# Refining an antibody Fv against a TusA family sulfurtransferase

The target is a sulfurtransferase TusA family protein from Pseudocolwellia sp. AS88, possibly a single domain. Every structure and outcome here is computed, and none is measured.

Target sequence: MLTFVIVFKSISLYFKEPFKYKVKGGKLAFMLHKYDATNEKCPLPLVKMRVILKKMQTNDKCLISIADKGSKNDIPKYLTQAGYPFSSTVSASGIVELLIENR

Starting design: VH: EVHLVESGGALVKPGGSLKLSCAASGFSSRIKGMSWVRQTPDKRLEWVATIDSNDGGTYYPDSVKGQFTISRDNAKNTLYLQMSSLKSEDTAMYYCSIELFTDGEYWGQGTSVTVSS VL: DVLMTQTPLSLPVSLGDQASISCKSSQSLLDSDGDNLLEWYLQKPGQSPKLLVYKASNRASGVPDRFSGSGSGTDFTLKISRVEAEDLGTYYCFQDGSDDVAFGGGTKLEIK

Here is the predicted structure of the unmutated complex.
């Protein structure tokens, strides 16, 4: 029990704190977890993304940017199979951005 | 490179209706939120509507609640403002704006609405 | 409803002067995280408004460091350390810290 808590705390120190998200005139805020994986290769983007997804609270979202070809194929497959709602966009440079909602 | 183009502004009589459009292009990131802001002839700015691009939630000030409806067409990246029961107080330049998830806020050039008998 | 009071209404300056613009709200704009939900916009003649400062003191991308925002709670200030010709126009504060969001009435920065 205590060993798992220590390990998860160490992993969470690799990630930026989530940002408070709010639209103009909106009353409800949620935390946005940003992860730039554009300089990382499979399987690291998927592994780190799964750590983030486990940390998310109700209504939290994750915005991930992916450049690696393997990760571009594998991450959407994982999200679909695991039941996470998401949407994607692709930049002119070929970077894929996924906005992932908690399930 | 981000471009917002408003259209649909016109001269209308009191009690009339009008639908404004805002076409958005040139952005490489997902839209976080979309808004309408008006500027009256005395140069005061007034926020009039926001739509959250994720859950579709809509927000209005009390001054236009029930009178204006914001909506969007995701396929066209187009924002709309349906205005009804127009009054002289609704005479303004109407701007659209967008917020992106990658940071950034962009405004169009505006479309003019005049409500006069 | 939150009332936003901007002063002065008009601020004549010479190029190179320091300028200071005040914005006061009828309610605190601090959120539960300690952020002041107050923004500053510049509208140059013939243009739409452009964001300068968010959360009271953070400059938006591309905004020169001669612009600085300060203040907390109900009293906020935008300072321009050396006014340039491109800084002329109308400045608006904007609050997003209440149920109804609102702009201030504007401050016109113009040459003497």
């Amino acid at each position: 029990m205590l060993t798992f808590v220590i390990v998860f705390k160490s992993i969470s120190l690799y990630f930026k704190e989530p940002f408070k998200y709010k639209v103009k005139g909106g009353k409800l805020a949620f935390m946005l977890h940003k992860y730039d994986a554009t300089n990382e290769k499979c399987p690291l983007p998927l592994v780190k993304m799964r750590v983030i997804l486990k940390k998310m609270q109700t209504n939290d979202k994750c915005l991930i940017s992916i450049a690696d070809k393997g990760s571009k194929n594998d991450i959407p497959k994982y999200l679909t199979q695991a039941g996470y709602p998401f949407s994607s966009t692709v930049s002119a440079s070929g970077i894929v951005e996924l906005l992932i909602e908690n399930r | 490179e981000v471009h917002l183009v408003e259209s649909g502004g016109a001269l209308v009589k009191p009690g009339g209706s009008l639908k404004l459009s805002c076409a958005a292009s040139g952005f490489s990131s997902r839209i976080k939120g979309m808004s309408w802001v008006r500027q009256t002839p005395d140069k005061r700015l007034e926020w009039v509507a926001t739509i959250d691009s994720n859950d579709g939630g809509t927000y209005y000030p009390d001054s236009v609640k029930g009178q204006f409806t914001i909506s969007r067409d995701n396929a066209k990246n187009t924002l709309y403002l349906q205005m009804s029961s127009l009054k002289s107080e609704d005479t303004a330049m109407y701007y659209c704006s967008i917020e992106l998830f990658t940071d950034g806020e962009y405004w169009g050039q505006g479309t003019s609405v005049t409500v006069s008998s | 409803d939150v009332l936003m009071t901007q002063t002065p209404l008009s601020l004549p300056v010479s190029l190179g002067d320091q300028a200071s613009i005040s914005c006061k709200s009828s309610q605190s704009l601090l959120d539960s995280d300690g952020d002041n939900l107050l923004e500053w916009y510049l509208q140059k003649p013939g243009q739409s408004p452009k964001l300068l400062v968010y959360k009271a003191s953070n400059r938006a991308s591309g905004v020169p460091d001669r612009f600085s925002g300060s203040g907390s709670g109900t009293d906020f200030t935008l300072k321009i350390s050396r006014v340039e010709a491109e800084d002329l126009g109308t400045y608006y504060c904007f609050q997003d810290g209440s149920d109804d969001v609102a702009f201030g009435g504007g401050t016109k920065l113009e040459i003497k």

Residues are numbered sequentially along each chain. The starting antibody straddles several target strands and the loop from K22 to L28. On the strands, heavy-chain R30 meets target S87, E97 and L99, while heavy-chain F101 rests on a hydrophobic patch. Heavy-chain T50 and Y59 lie against the loop, where heavy-chain E105 and light-chain D96 pair with target K24 and K22, respectively. Each mutant is built from and compared with the reference, the best design so far.

Mutant 1. The heavy chain receives R30S, Y59Q and F101W. The original arginine hydrogen-bonds to target S87, the tyrosine covers target V23, G25 and G26, and the phenylalanine contacts target Y21, L32, L63 and L99. The predicted outcome for binding is a decline. No reliable pose emerges, so contacts cannot explain it.

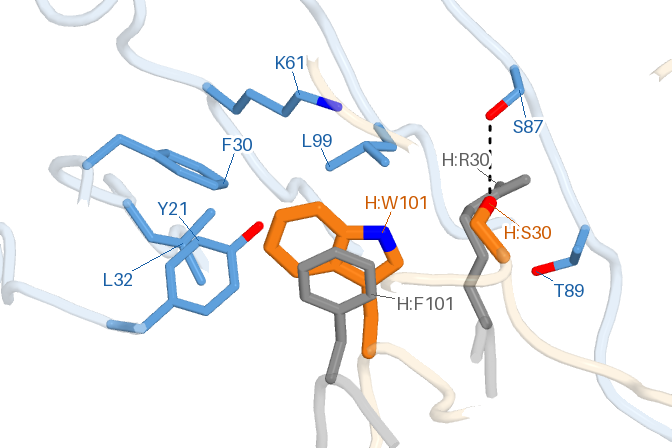
Heavy-chain F101W and R30S, with old side chains in gray, new ones in orange, and target residues including Y21, S87 and L99 in blue. Throughout, dashed lines are the polar contacts of just the one model drawn; a bond that most other predictions lack is treated as absent in the text.

Mutant 2. Heavy-chain R30H replaces the arginine lying against target S87 and L99. With this mutation, predicted binding improves greatly. Histidine keeps the existing hydrogen bonds, adds one to target E97, and extends its packing to target S88, T89 and L98. Heavy-chain S28 gains a backbone hydrogen bond to target T89. A compact polar ring probably lets the loop settle closer to the strands. This mutant becomes the reference.

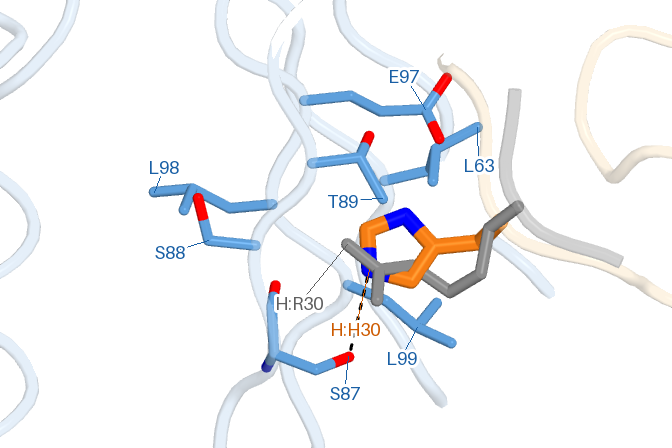
Heavy-chain R30H with target S87, T89, E97 and L99.

Mutant 3. Heavy-chain H30I and N54D accompany light-chain D99E. The histidine bonds to target S87 and E97, the asparagine contacts target Y21, F30 and K61, and the aspartate grazes the target loop. Modelled affinity is reduced. Isoleucine cannot make histidine's side-chain hydrogen bonds, and heavy-chain D54 pairs with target K61 but approaches the like-charged target E101. Either could contribute.

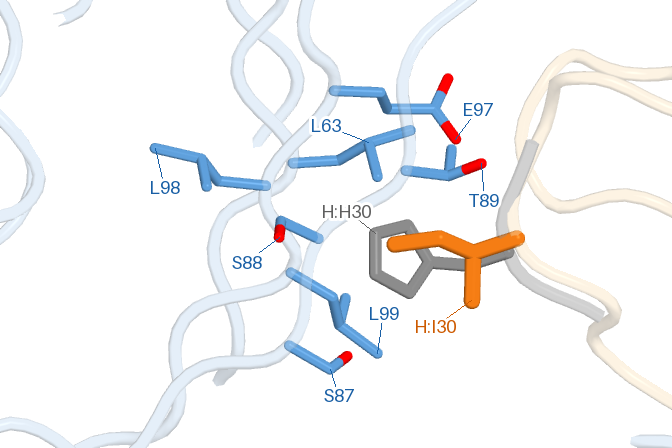
Heavy-chain H30I with target S87, E97 and L99.

Mutant 4. Heavy-chain D55N neutralizes a residue with no lasting target contact. Scoring suggests essentially unchanged binding. The asparagine also stays clear of the target, which probably explains the indifference. The mutation is not kept.

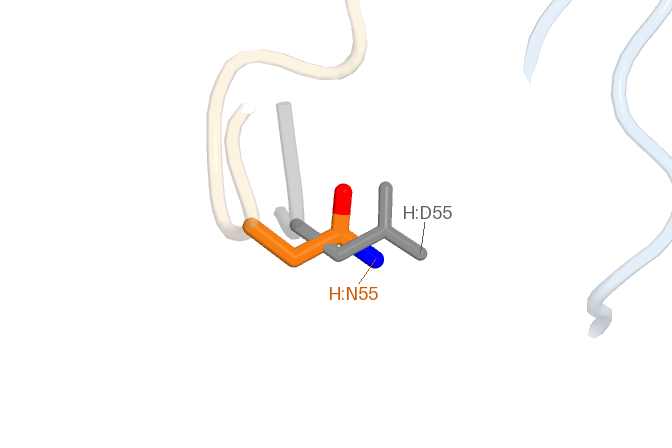
Heavy-chain D55N, with no target residue near enough to draw.

Mutant 5. Heavy-chain K32R and Y59M replace a lysine bonded to target Y21 and K22 and the tyrosine over target V23, G25 and G26. For this mutant, binding is expected to deteriorate. Methionine preserves the tyrosine's contacts, while arginine still touches target Y21 but loses both hydrogen bonds, a possible source of the decline.

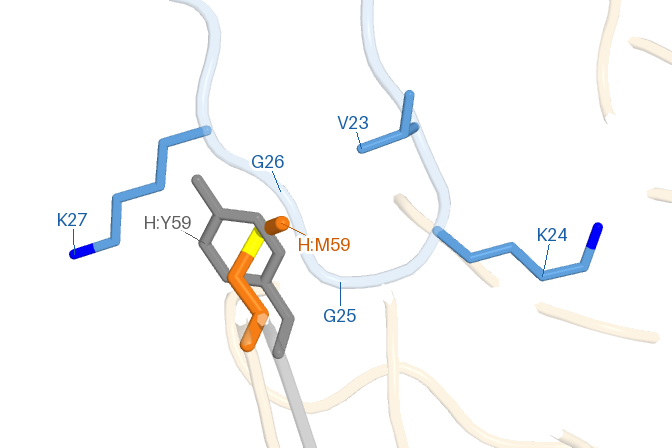
Heavy-chain Y59M with target V23, G25 and G26.

Mutant 6. The heavy chain receives D52Y and E99D. The original aspartate contacts target Y21 and V23, and the glutamate forms a salt bridge with target K24. The computed outcome is a decline in binding. Tyrosine finds the backbone of target V23, but the hydrogen bond to Y21 and the salt bridge vanish. The shorter acid probably cannot reach the lysine.

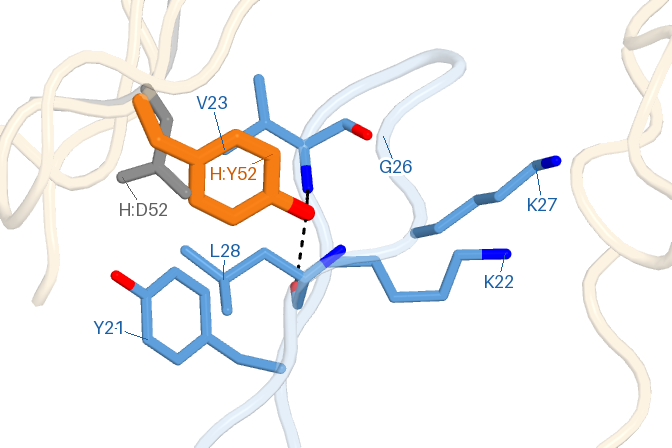
Heavy-chain D52Y with target Y21, V23 and G26.

Mutant 7. Heavy-chain Y59W enlarges the ring covering target V23, G25 and G26. Predicted binding is largely unaffected. Tryptophan packs only against target G25 but hydrogen-bonds to its backbone, so gains and losses may cancel. The reference keeps its tyrosine.

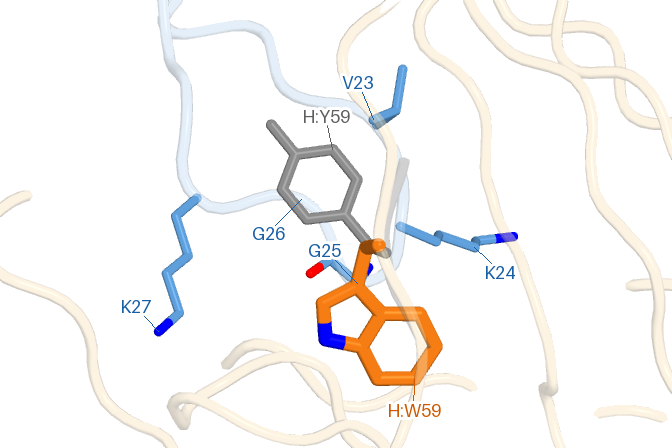
Heavy-chain Y59W with target V23 through K27.

Mutant 8. Heavy-chain H30Y and N54Q enlarge the histidine bridging target S87 and E97 and the asparagine bonded to target K61. Modelled affinity is sharply reduced. The antibody cannot be placed with confidence, so crowding against the strands is only a guess.

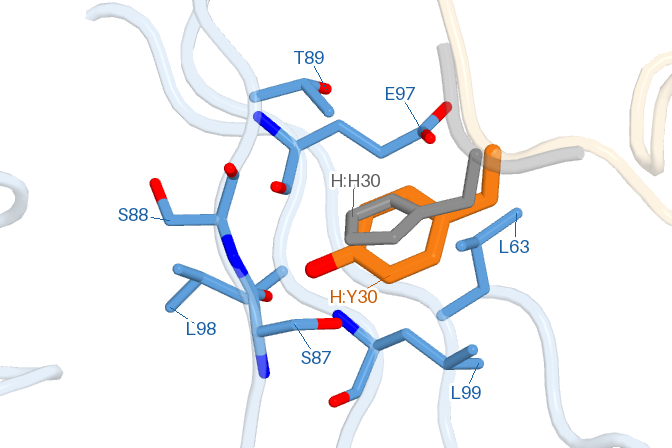
Heavy-chain H30Y, laid onto the reference pose, with target S87, E97 and L99.

Mutant 9. Heavy-chain S28L and Y59S replace the serine at target T89 and S91 and the tyrosine on the target loop. Scoring suggests poorer binding. Leucine loses the backbone hydrogen bond to target T89, and the new serine bonds to the backbone of target G25 but gives up the ring's packing. Both losses may matter.

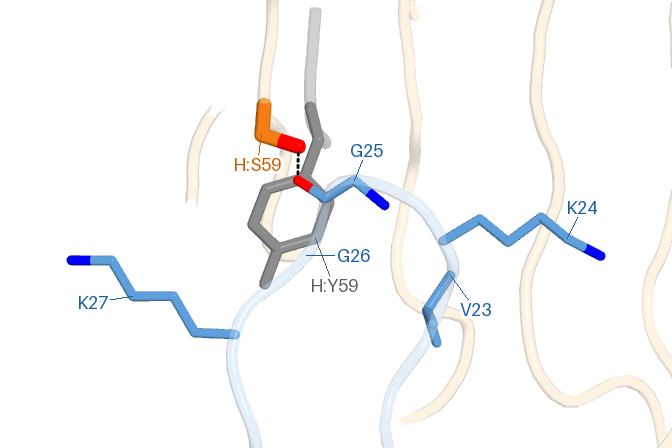
Heavy-chain Y59S with target V23, G25 and G26.

Mutant 10. Heavy-chain Y59L and T102P join light-chain F94H. The tyrosine covers the target loop, the threonine brushes target K34, L63 and E97, and the phenylalanine lies against target K24. Binding is expected to deteriorate severely. No dependable pose is available to show why, though proline might distort the third heavy-chain binding loop.

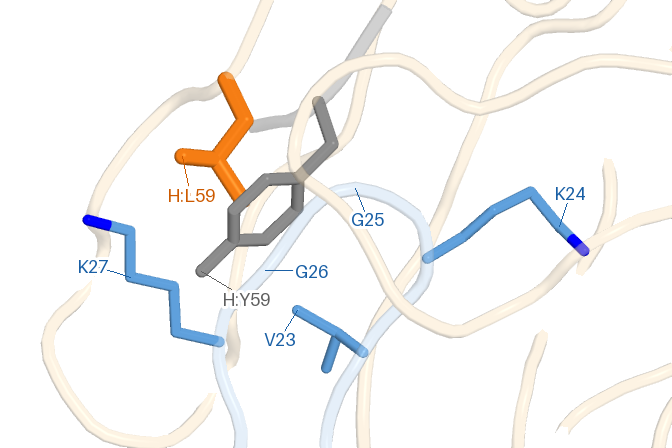
Heavy-chain Y59L with target V23 through K27.

Mutant 11. The heavy chain receives D52W, replacing the aspartate that bonds to target Y21 and touches V23. The predicted outcome is a decline in binding. Tryptophan reaches target V23, A29 and F30, but the Y21 bond is lost, as is the one between heavy-chain N54 and target K61. Bulk here seems to disturb nearby polar contacts.

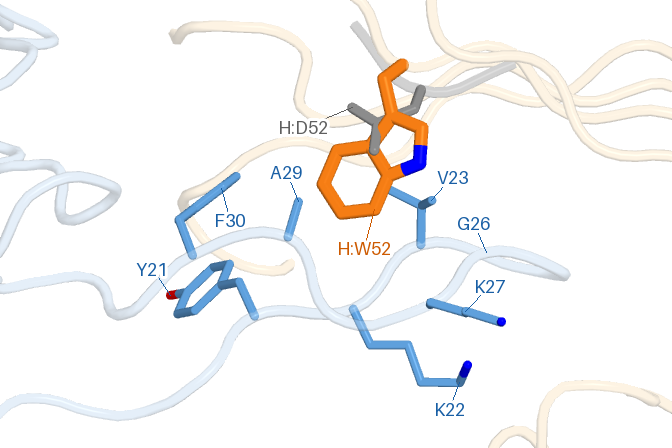
Heavy-chain D52W with target Y21, V23, A29 and F30.

Mutant 12. Heavy-chain S29G and D55N accompany light-chain D96F. The serine bonds to target E97, heavy-chain D55 has no steady partner, and light-chain D96 pairs with target K22. Here, predicted binding suffers. Glycine bonds through its backbone to target T89 instead, and phenylalanine trades the salt bridge for packing against target K24. Since heavy-chain D55N alone is neutral, these lost polar partners are the likelier cause.

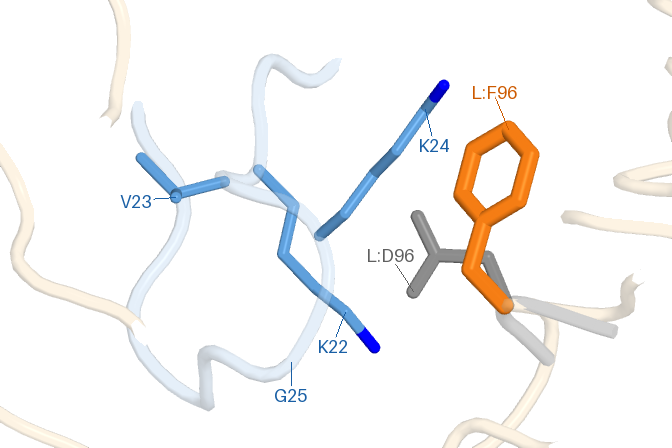
Light-chain D96F with target K22 and K24.

Mutant 13. Heavy-chain Y59N and light-chain D96N replace the tyrosine over target V23, G25 and G26 and the aspartate paired with target K22. Modelled affinity is improved. Heavy-chain N59 bonds to the backbone of target G25 and touches K27. Light-chain N96 hydrogen-bonds to target K22 and G25 and rests against K24. Amides both donate and accept hydrogen bonds, which probably suits this loop's exposed backbone. Neither mutation can be credited alone, and both enter the reference.

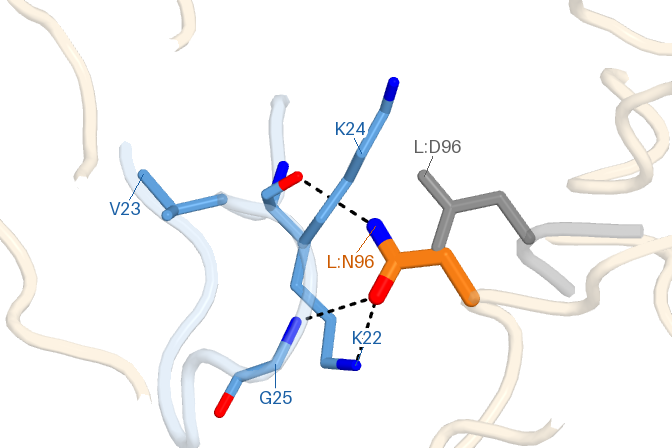
Light-chain D96N with target K22, K24 and G25.

Mutant 14. Heavy-chain D52Y joins light-chain N96Q and S98W. The aspartate touches target V23, the asparagine bonds to target K22 and G25, and the serine's backbone bonds to target K22. Scoring suggests much poorer binding. Three larger side chains may overfill the space around the loop, but there is no trustworthy pose to confirm it.

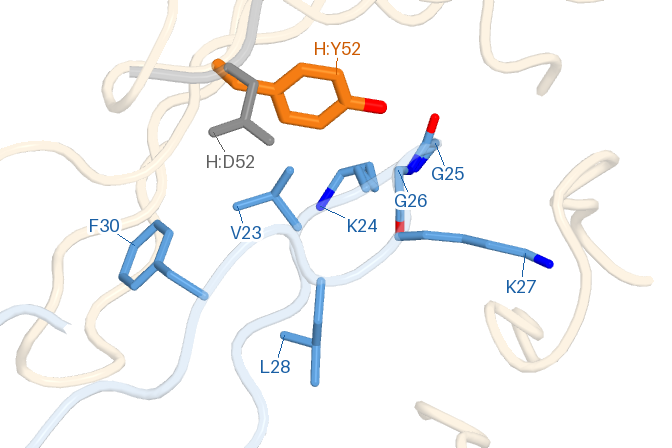
Heavy-chain D52Y with target V23 through L28 and F30.

Mutant 15. Heavy-chain E105Q and light-chain F94G alter two partners of target K24, one forming a salt bridge and the other packing against it. Binding is expected to deteriorate. Glutamine only grazes the lysine, and glycine makes no stable contact. Target K24 appears to favor a countercharge, a supporting ring, or both.

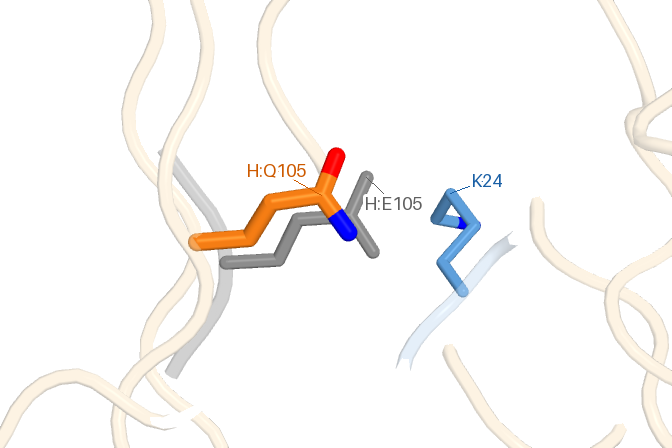
Heavy-chain E105Q with target K24.

Mutant 16. The heavy chain receives N54D and N59Y. The first asparagine contacts target Y21, F30 and K61, the second target G25 and K27. The computed outcome is a decline in binding. Tyrosine regains its earlier packing but loses the hydrogen bond to target G25. As in mutant 3, aspartate pairs with target K61 near E101, so repulsion and lost aromatic contacts may outweigh the salt bridge.

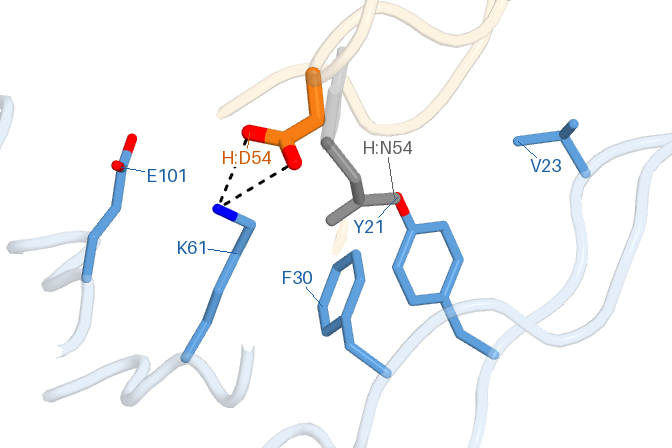
Heavy-chain N54D with target Y21, F30, K61 and E101.

Mutant 17. Heavy-chain S29H and K32S accompany light-chain L37R. The serine bonds to target E97, the lysine lies against target Y21 and V23, and the leucine has no steady contact. With these mutations, predicted binding improves. Histidine keeps the bond to target E97 and adds packing, the new serine hydrogen-bonds to target Y21, and arginine merely brushes target K20. The heavy-chain contacts offer a plausible explanation, though no mutation is isolated. All three are kept.

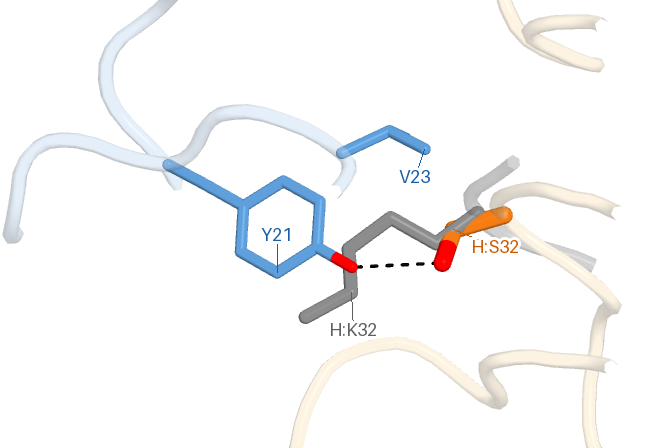
Heavy-chain K32S with target Y21 and V23.

The best design overall is mutant 17, which carries heavy-chain S29H, R30H, K32S and Y59N with light-chain L37R and D96N. Its interface is confidently modelled, and it is predicted to bind far better than the starting design.

Final design: VH: EVHLVESGGALVKPGGSLKLSCAASGFSHHISGMSWVRQTPDKRLEWVATIDSNDGGTNYPDSVKGQFTISRDNAKNTLYLQMSSLKSEDTAMYYCSIELFTDGEYWGQGTSVTVSS VL: DVLMTQTPLSLPVSLGDQASISCKSSQSLLDSDGDNRLEWYLQKPGQSPKLLVYKASNRASGVPDRFSGSGSGTDFTLKISRVEAEDLGTYYCFQNGSDDVAFGGGTKLEIK

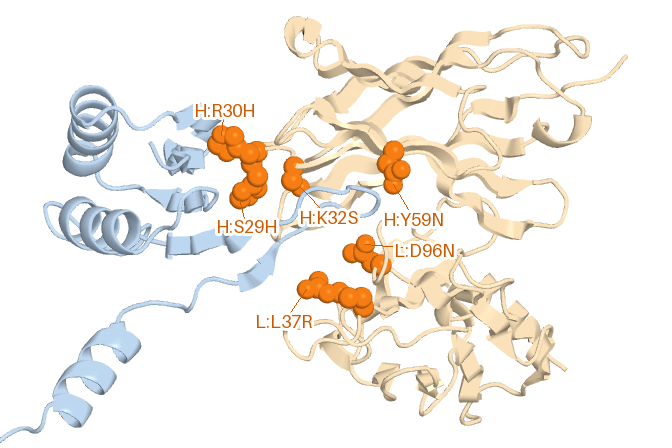
The final complex, with the target in pale blue, the antibody in pale orange, and side chains that differ from the start as orange spheres.

On the target's strands, the predictions favor histidine at heavy-chain position 30, bonded to target S87 and E97. This is the only gain traced to a single mutation. Heavy-chain S28 and H29 support it at target T89 and E97, while heavy-chain F101 supplies an aromatic ring for the patch of target Y21, F30, L63 and L99. Nearby, the favored design has small, neutral polar residues: heavy-chain S32 at target Y21 and heavy-chain N54 at target K61.

On the target's loop, the predictions favor asparagines together at heavy-chain 59 and light-chain 96. They also favor enclosing target K24 with acids, heavy-chain E105 and light-chain E39, and with the ring of light-chain F94.

They disfavor bulky aromatics at heavy-chain 52. With less certainty, because these mutations come in combinations, they also disfavor replacing heavy-chain H30, placing an acid at heavy-chain 54 near target E101, and stripping target K24 of its partners.